Refining a Minibinder Against a Desulfovibrio NlpC/P60 Protein

The target is an NlpC/P60 family protein from Desulfovibrio: MMDLDQYVGLPWKLGGRDSRGLDCFGLVRLVLAEQAGILLPDWLDDPDALARSVSDRCRAFERHRPDMDFFLPVPPFRQQVLDIAAFFRGGVMWHMGILVEYPDIILHIEDTTGSQRESLSRRPDLRAQLGGFYRARCR

The starting design is a helical minibinder of 71 residues: QYREFLKLADKLGKQVRKDISVDATDEETAKILKEKGVFKKLEKFGEGAKEIEAAEKFLVASYAVDVKLNR

Predicted complex (target, then binder):
């Protein structure tokens, strides 16, 4: 049984990997571990993943993108709860969230608001940058 | 594929939103999108009845927001 509302309202923390503070990857990693038993590396040994600047963190996402290759792209509107929403700027992934309600309500975390549910239809800024949804091959 | 869908949806939305009232209902918005051929132009990205319905509802909601934000 999945209770995804427990992940709403959690605080932002760069490099955070538990409910006391999370960044965008940390939230997705926590939810997948607890709700699906999918264990992603935490990448805390990569200094770019903990960098203050967005551009440095984007380099970490791109460096670890091959580890994410076991996530397969999902065709439009075939996304399911727990698929990863990935957001790109200039072809480089900079943000992510996780689908919590079909078709377009994601759970994601931003440093100004903490974690929240958001409808992509209501966020034109996110719609403009959405690359798609991705699903783990395991299971 | 999603990016292609969203890019075309954005382009079409800019063309049709002048015909959508700020206070239009979802049903009124959907009717306008159908009359303007928006759903038909985007149907190549849908693969089943459930997915097509979800895409149409998503487009209706997205364009309604874009109208309210004057985008």

At one side of the site, a target loop presents Pro76, Phe77, Arg78 and Gln79, with the strand residues Gly132 and Phe133 nearby. The target surface continues past Tyr102, Pro103 and Asp104 to a helical region bearing Ser121, Arg122, Pro124 and Arg127. The binder meets it mainly through its first and fourth helices.

All structures and outcomes here come from computer predictions and comparisons between them, not from measurement. Each trial makes one or more swaps in the working design, the best binder so far, and is judged against it.

Trial 1 combines Tyr2Phe, Phe5Val, Ala54Val and Phe58Trp. The binder's Tyr2, Phe5 and Phe58 all touch target Phe77, while Ala54 lies against target Tyr102 and Pro103. The variant scores far below the working design and has no reliable placement. Reshaping so much of the surface around Phe77 may spoil the fit, but no single swap can be blamed.

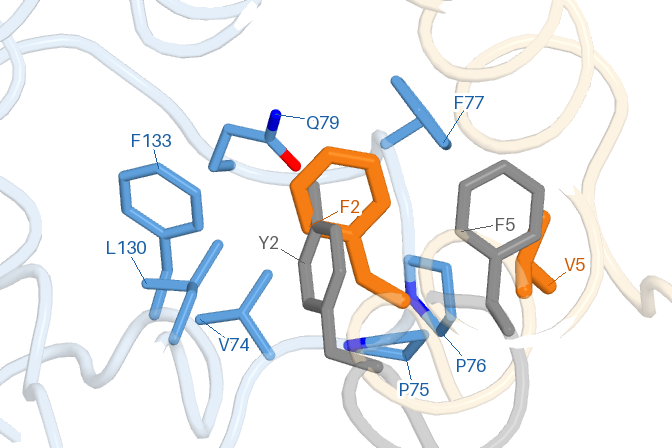
Tyr2Phe and Phe5Val laid onto the earlier pose, with old side chains gray, new ones orange, and target residues including Pro76, Phe77 and Gln79 blue. Here and below, any dashes link polar atoms that lie close in one sampled model; the text goes by what most predictions agree on, which may be fewer bonds.

Trial 2 makes the single swap Leu69Glu, late in the fourth helix, where leucine rests on target Pro124. It scores below the working design. Glutamate still reaches the proline, but a charged group is probably a poorer partner for that nonpolar ring.

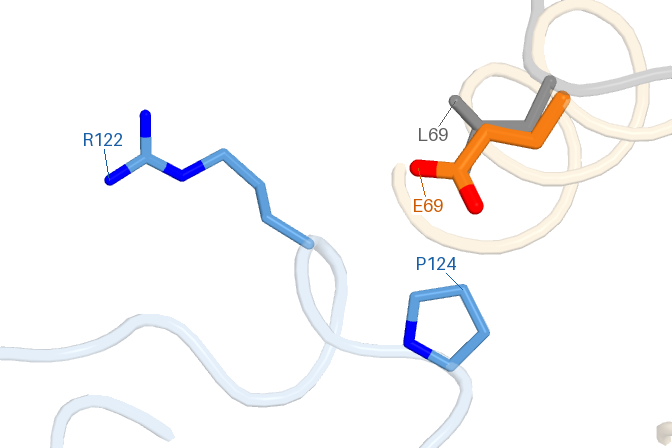
Leu69Glu beside target Arg122 and Pro124.

Trial 3 brings together Gln1Met, Lys50Ile, Glu51Leu and Leu69Trp. Gln1 grazes target Pro76, Lys50 meets target Tyr102, and Leu69 meets target Pro124. Glu51 lies against target Phe77 and forms a salt bridge with target Arg78. The result scores far below the working design, and its position on the target is uncertain. Leucine cannot keep that salt bridge, which is one possible cause.

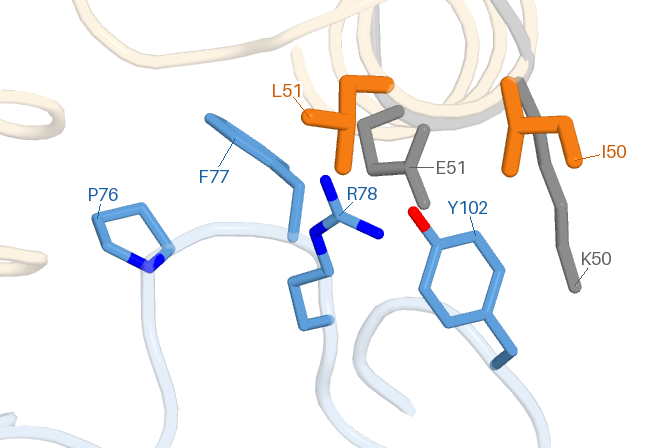
Glu51Leu and Lys50Ile near target Phe77, Arg78 and Tyr102.

Trial 4 tests Gln1Phe, Glu51Phe, Ser62Leu and Asp66Phe. Gln1 and Glu51 face the target loop, Ser62 touches target Ser121 and Arg127, and Asp66 pairs with that arginine. This set scores far below the working design, with no dependable pose. Two target arginines each lose an acidic partner, a plausible cost, though added bulk could also matter.

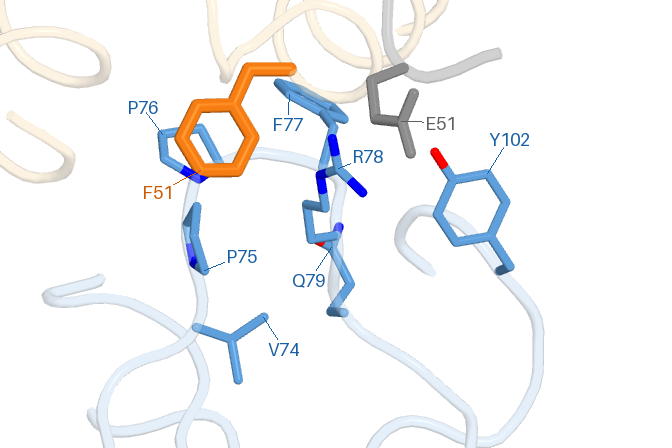
Glu51Phe laid onto the earlier pose near target Phe77, Arg78 and Tyr102.

Trial 5 changes only the binder glutamate that touches target Phe77 and Arg78, through Glu51Met. The variant scores far below the working design and cannot be placed with confidence. Methionine is similarly long and flexible but uncharged, which suggests that the salt bridge matters and that its loss could have sufficed in trials 3 and 4.

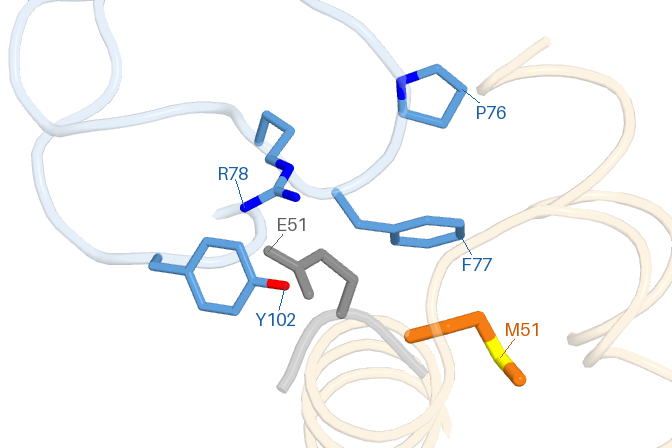
Glu51Met with target Pro76, Phe77, Arg78 and Tyr102.

Trial 6 combines Tyr2Phe, Glu51Tyr, Phe58Met and Ser62Tyr. Tyr2 hydrogen bonds to target Gln79 and the backbone of target Phe77, Glu51 pairs with target Arg78, and Phe58 and Ser62 both touch target Ser121 and Arg127. Together the swaps score far below the working design. No trustworthy pose emerges, and the missing Glu51 charge is only one candidate explanation.

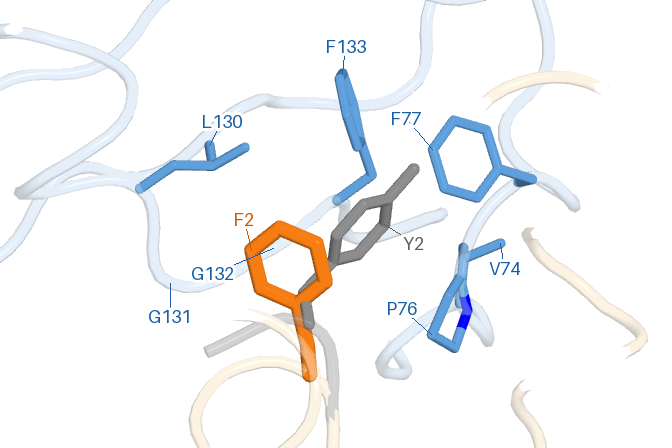
Tyr2Phe laid onto the earlier pose near target Pro76, Phe77 and Phe133.

Trial 7 introduces Lys18Gly, Lys31Glu, Ala61Glu and Leu69Glu. Neither lysine has a lasting target contact, Ala61 brushes target Ser121, and Leu69 rests on target Pro124. The variant scores above the working design and replaces it, carrying all four swaps forward. Glu61 hydrogen bonds to Ser121 despite the nearby negative charge of target Asp104, binder Ser62 gains a backbone hydrogen bond with target Arg127, and Glu69 only skims Pro124. The new bonds may explain the gain, as may a more negative binder facing an arginine-rich site. Leu69Glu was unfavorable alone, so it may simply be a passenger.

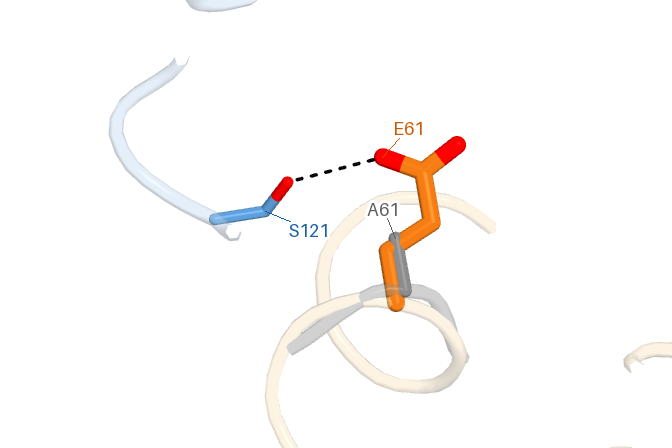
Ala61Glu beside target Ser121.

Trial 8 tests Tyr2Val in the first helix. Besides making its hydrogen bonds, the tyrosine fits between the target loop and target Gly132 and Phe133. Valine scores far below the working design, leaving the pose unresolved. A short, branched side chain probably cannot span this space, and it has no hydroxyl to offer.

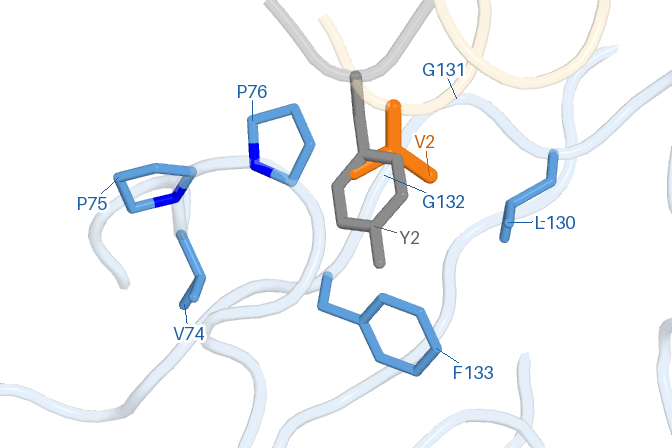
Tyr2Val among target Pro75, Pro76, Gly132 and Phe133.

Trial 9 makes Ala54Leu, where the binder's methyl group meets target Tyr102 and Pro103. It scores far below the working design, and no convincing complex is predicted. The fourth helix likely passes too close to the target here to admit leucine.

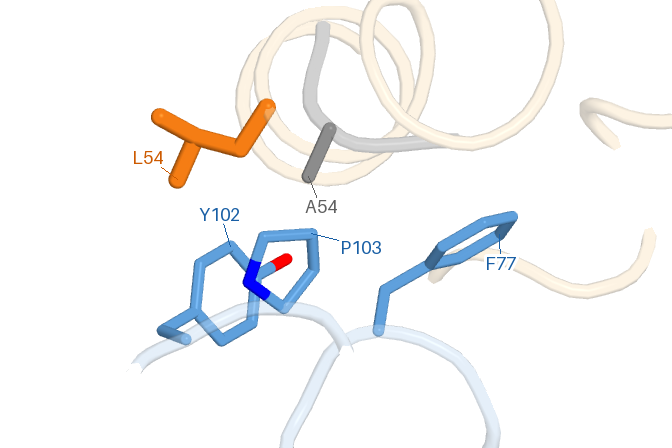
Ala54Leu facing target Phe77, Tyr102 and Pro103.

Trial 10 applies Glu69Lys to the binder residue that skims target Pro124. The swap scores below the working design. Lysine actually makes fuller contact with the proline, so packing does not explain the result. Its positive charge may be unwelcome in a target region bearing Arg122 and Arg127.

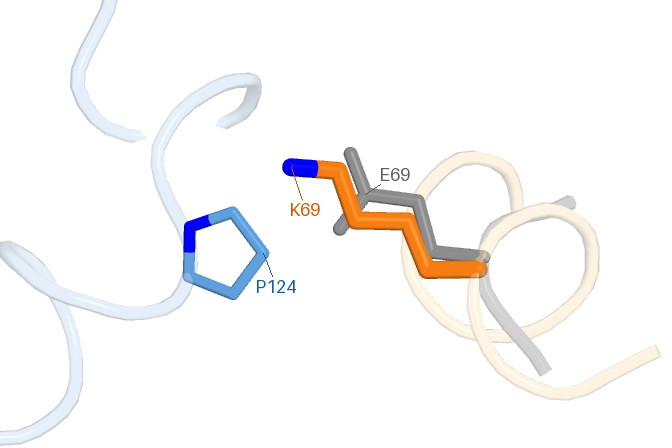
Glu69Lys beside target Pro124.

Trial 11 combines Gly18Lys, Phe45Tyr, Gly46Leu and Glu61Pro. Neither glycine contacts the target consistently, Phe45 lies on target Pro76, and Glu61 bonds to target Ser121. This combination scores below the working design. Leu46 reaches Pro76 as Tyr45 draws away, while Pro61 touches Ser121 without the hydrogen bond. Binder Ala54 shifts from target Pro103 toward target Phe77, and binder Ser62 loses its backbone bond with target Arg127. Proline may distort the fourth helix, although its effect is not isolated.

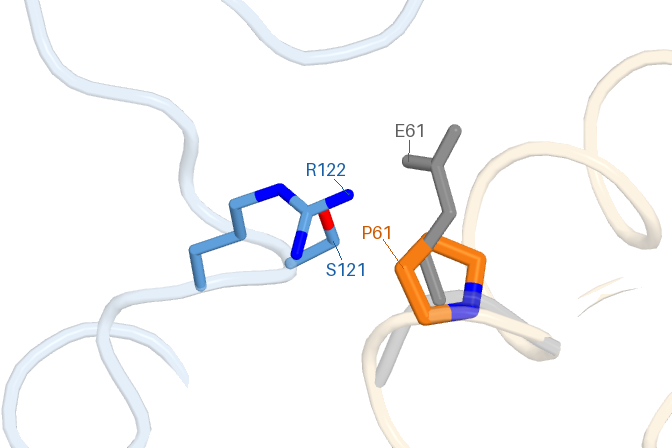
Glu61Pro near target Ser121 and Arg122.

Trial 12 tests Phe58Arg. The binder's phenyl ring occupies the middle of the site, among target Phe77, Asp104, Leu120, Ser121 and Arg127. Arginine scores far below the working design and yields no settled pose. Even with Asp104 nearby, enclosing a charge beside nonpolar residues and another arginine is probably costly.

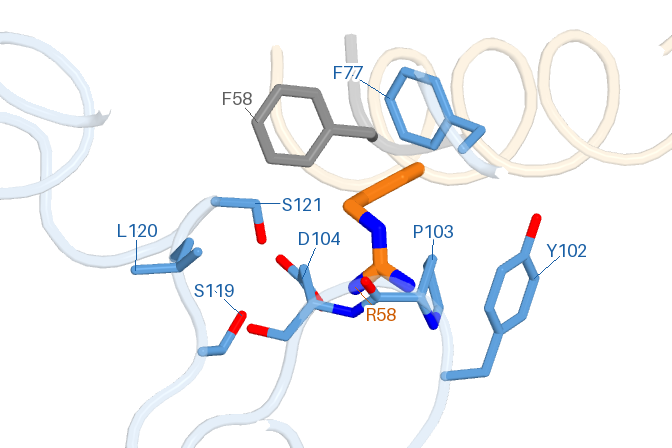
Phe58Arg laid onto the earlier pose near target Phe77, Asp104 and Leu120.

Trial 13 replaces the same ring, between target Phe77 and Leu120, through Phe58Ile. The variant scores far below the working design, and its placement is unreliable. Hydrophobicity alone appears insufficient, and the position likely needs the reach and flat shape of phenylalanine.

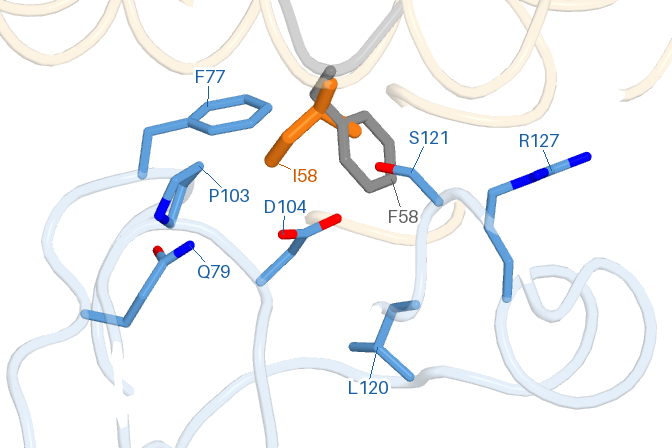
Phe58Ile among target Phe77, Asp104, Leu120, Ser121 and Arg127.

Trial 14 makes Tyr2Phe, Arg3His, Phe5Leu and Phe45Tyr. Tyr2 bonds to the target loop, Arg3 grazes target Phe88, Leu130 and Gly131, and Phe5 and Phe45 touch target Phe77 and Pro76, respectively. The set scores far below the working design. Phe2 keeps much of the tyrosine's packing but loses the hydrogen bonds to target Phe77 and Gln79. Leu5 still meets Phe77, His3 and Tyr45 make only glancing contact, and binder Ser62 loses its backbone bond. The missing hydroxyl at position 2 is a likely contributor, though that swap is not tested alone.

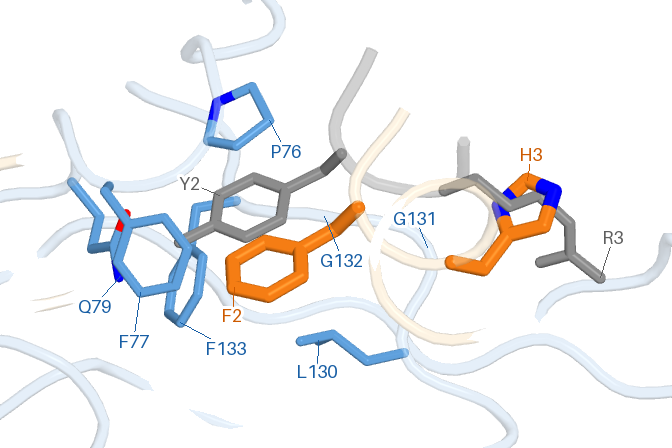
Tyr2Phe and Arg3His near target Phe77, Gln79, Leu130 and Gly131.

Trial 15 joins Phe45Met, Glu51Gln, Glu61Lys and Arg71Met. In that order, the old residues contact target Pro76, Arg78, Ser121 and Pro124. The result scores far below the working design, without a credible pose. Glutamine keeps the shape of Glu51 but lacks its charge, so the outcome fits the lesson of trial 5, although the other swaps may share responsibility.

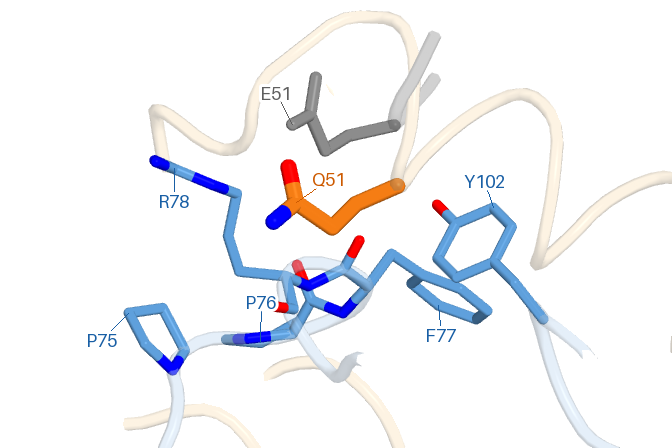
Glu51Gln laid onto the earlier pose near target Phe77, Arg78 and Tyr102.

Trial 16 combines Glu47Pro, Ala54Ser, Phe58Trp and Ser62Asn. Glu47 forms a salt bridge with target Arg78, Ala54 meets target Tyr102 and Pro103, and Phe58 and Ser62 both touch target Arg127. This variant scores far below the working design and finds no clear position on the target. A lost salt bridge and crowding along the fourth helix are both plausible causes.

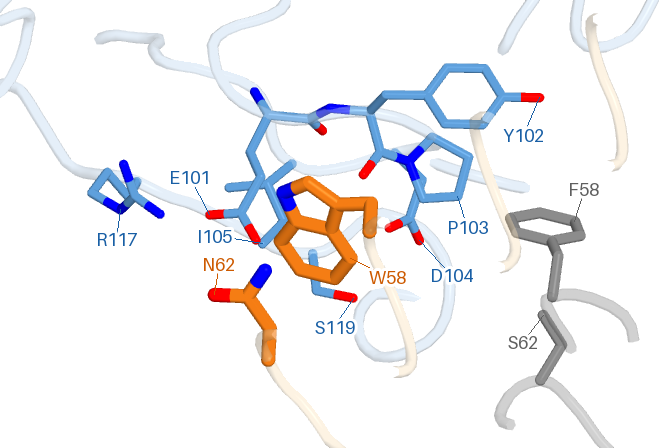
Phe58Trp and Ser62Asn laid onto the earlier pose near target Tyr102, Pro103 and Asp104.

Trial 17 tests Gly46Leu alone, at a binder loop position with no persistent target contact. It scores above the working design and is carried forward. Leucine lies against target Pro76 and Phe77, and binder Arg3 now settles against target Phe88. The new side chain probably extends the nonpolar interface without giving up an existing anchor. The same swap appeared in trial 11, where its companions apparently masked the benefit.

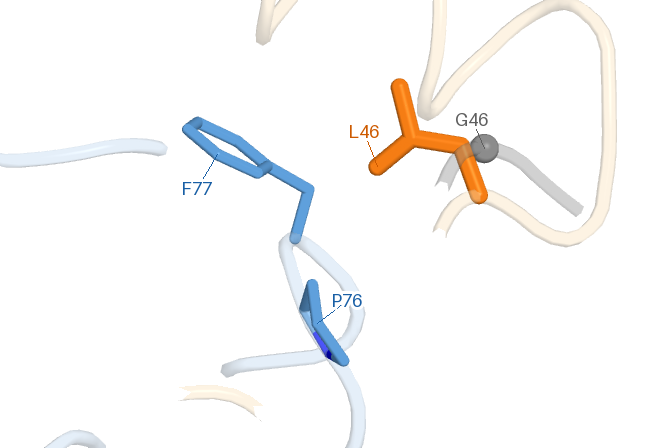
Gly46Leu beside target Pro76 and Phe77.

Trial 18 makes Ser62Asp. In the working design, this serine touches target Ser121 and hydrogen bonds with target Arg127. Aspartate scores far below it, and the pose becomes uncertain. An acid beside an arginine looks attractive, but this close approach may lack the room or the water that a carboxylate needs.

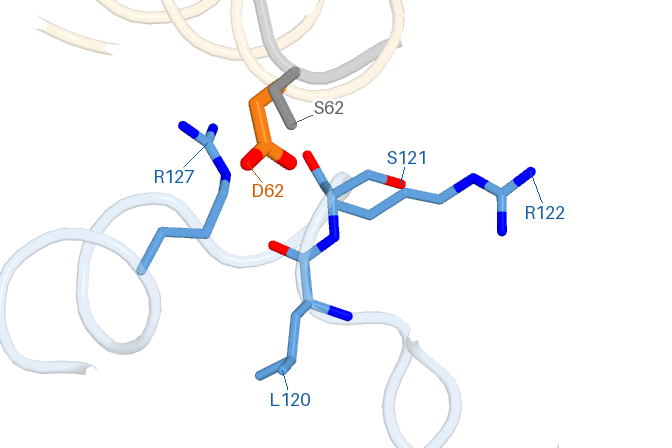
Ser62Asp laid onto the earlier pose near target Ser121, Arg122 and Arg127.

Trial 19 combines Leu6Phe, Phe45Trp, Glu61Arg and Asp66Arg. Leu6 touches target Leu130, Phe45 brushes target Pro76, Glu61 bonds to target Ser121, and Asp66 pairs with target Arg127. The variant scores far below the working design. Arg61 keeps the Ser121 bond but sits near target Arg122, while Arg66 confronts Arg127 with a like charge. Phe6 meets Arg127 instead of Leu130, Trp45 remains marginal, and binder Tyr2 and Arg3 lose some packing. Charge repulsion and a disturbed first helix may both contribute.

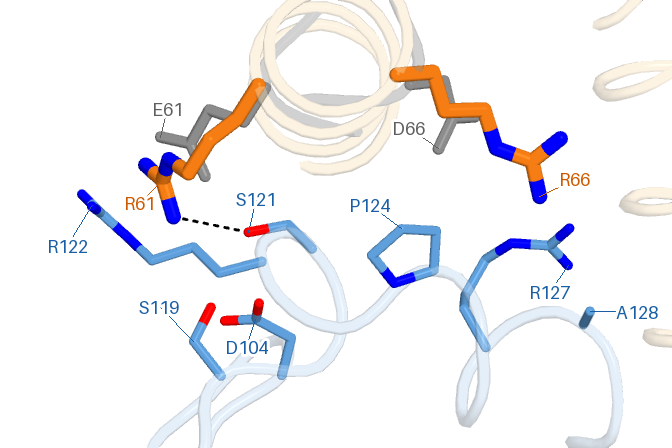
Glu61Arg and Asp66Arg near target Asp104, Ser121, Arg122 and Arg127.

The best design overall comes from trial 17. It carries Lys18Gly, Lys31Glu, Gly46Leu, Ala61Glu and Leu69Glu, scores far above the starting design, and has a confidently predicted interface.

Its sequence is: QYREFLKLADKLGKQVRGDISVDATDEETAEILKEKGVFKKLEKFLEGAKEIEAAEKFLVESYAVDVKENR

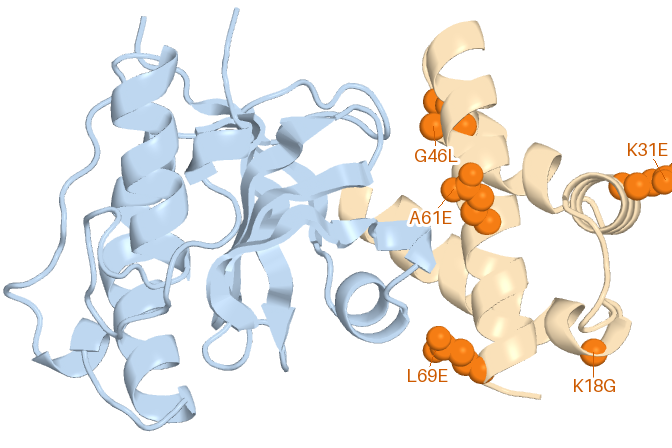
The final complex, with the target pale blue, the binder pale orange, and side chains that differ from the start as orange spheres.

The predictions favor a binder built around target Phe77. They call for a tyrosine at binder position 2 that both packs and hydrogen bonds, a phenylalanine at 58 to fill the center, and a glutamate at 51 to pair with target Arg78. A leucine at binder position 46 adds nonpolar contact with the same target loop. Positions 54 and 62 fare best with their small alanine and serine.

With less direct support, the predictions also favor acids at binder positions 47 and 66, opposite target Arg78 and Arg127, and a glutamate at 61 that reaches target Ser121. The changes to avoid in the binder are removing the rings at 2 and 58, neutralizing 51, enlarging 54 or 62, and adding positive charge where the fourth helix faces the target's arginines.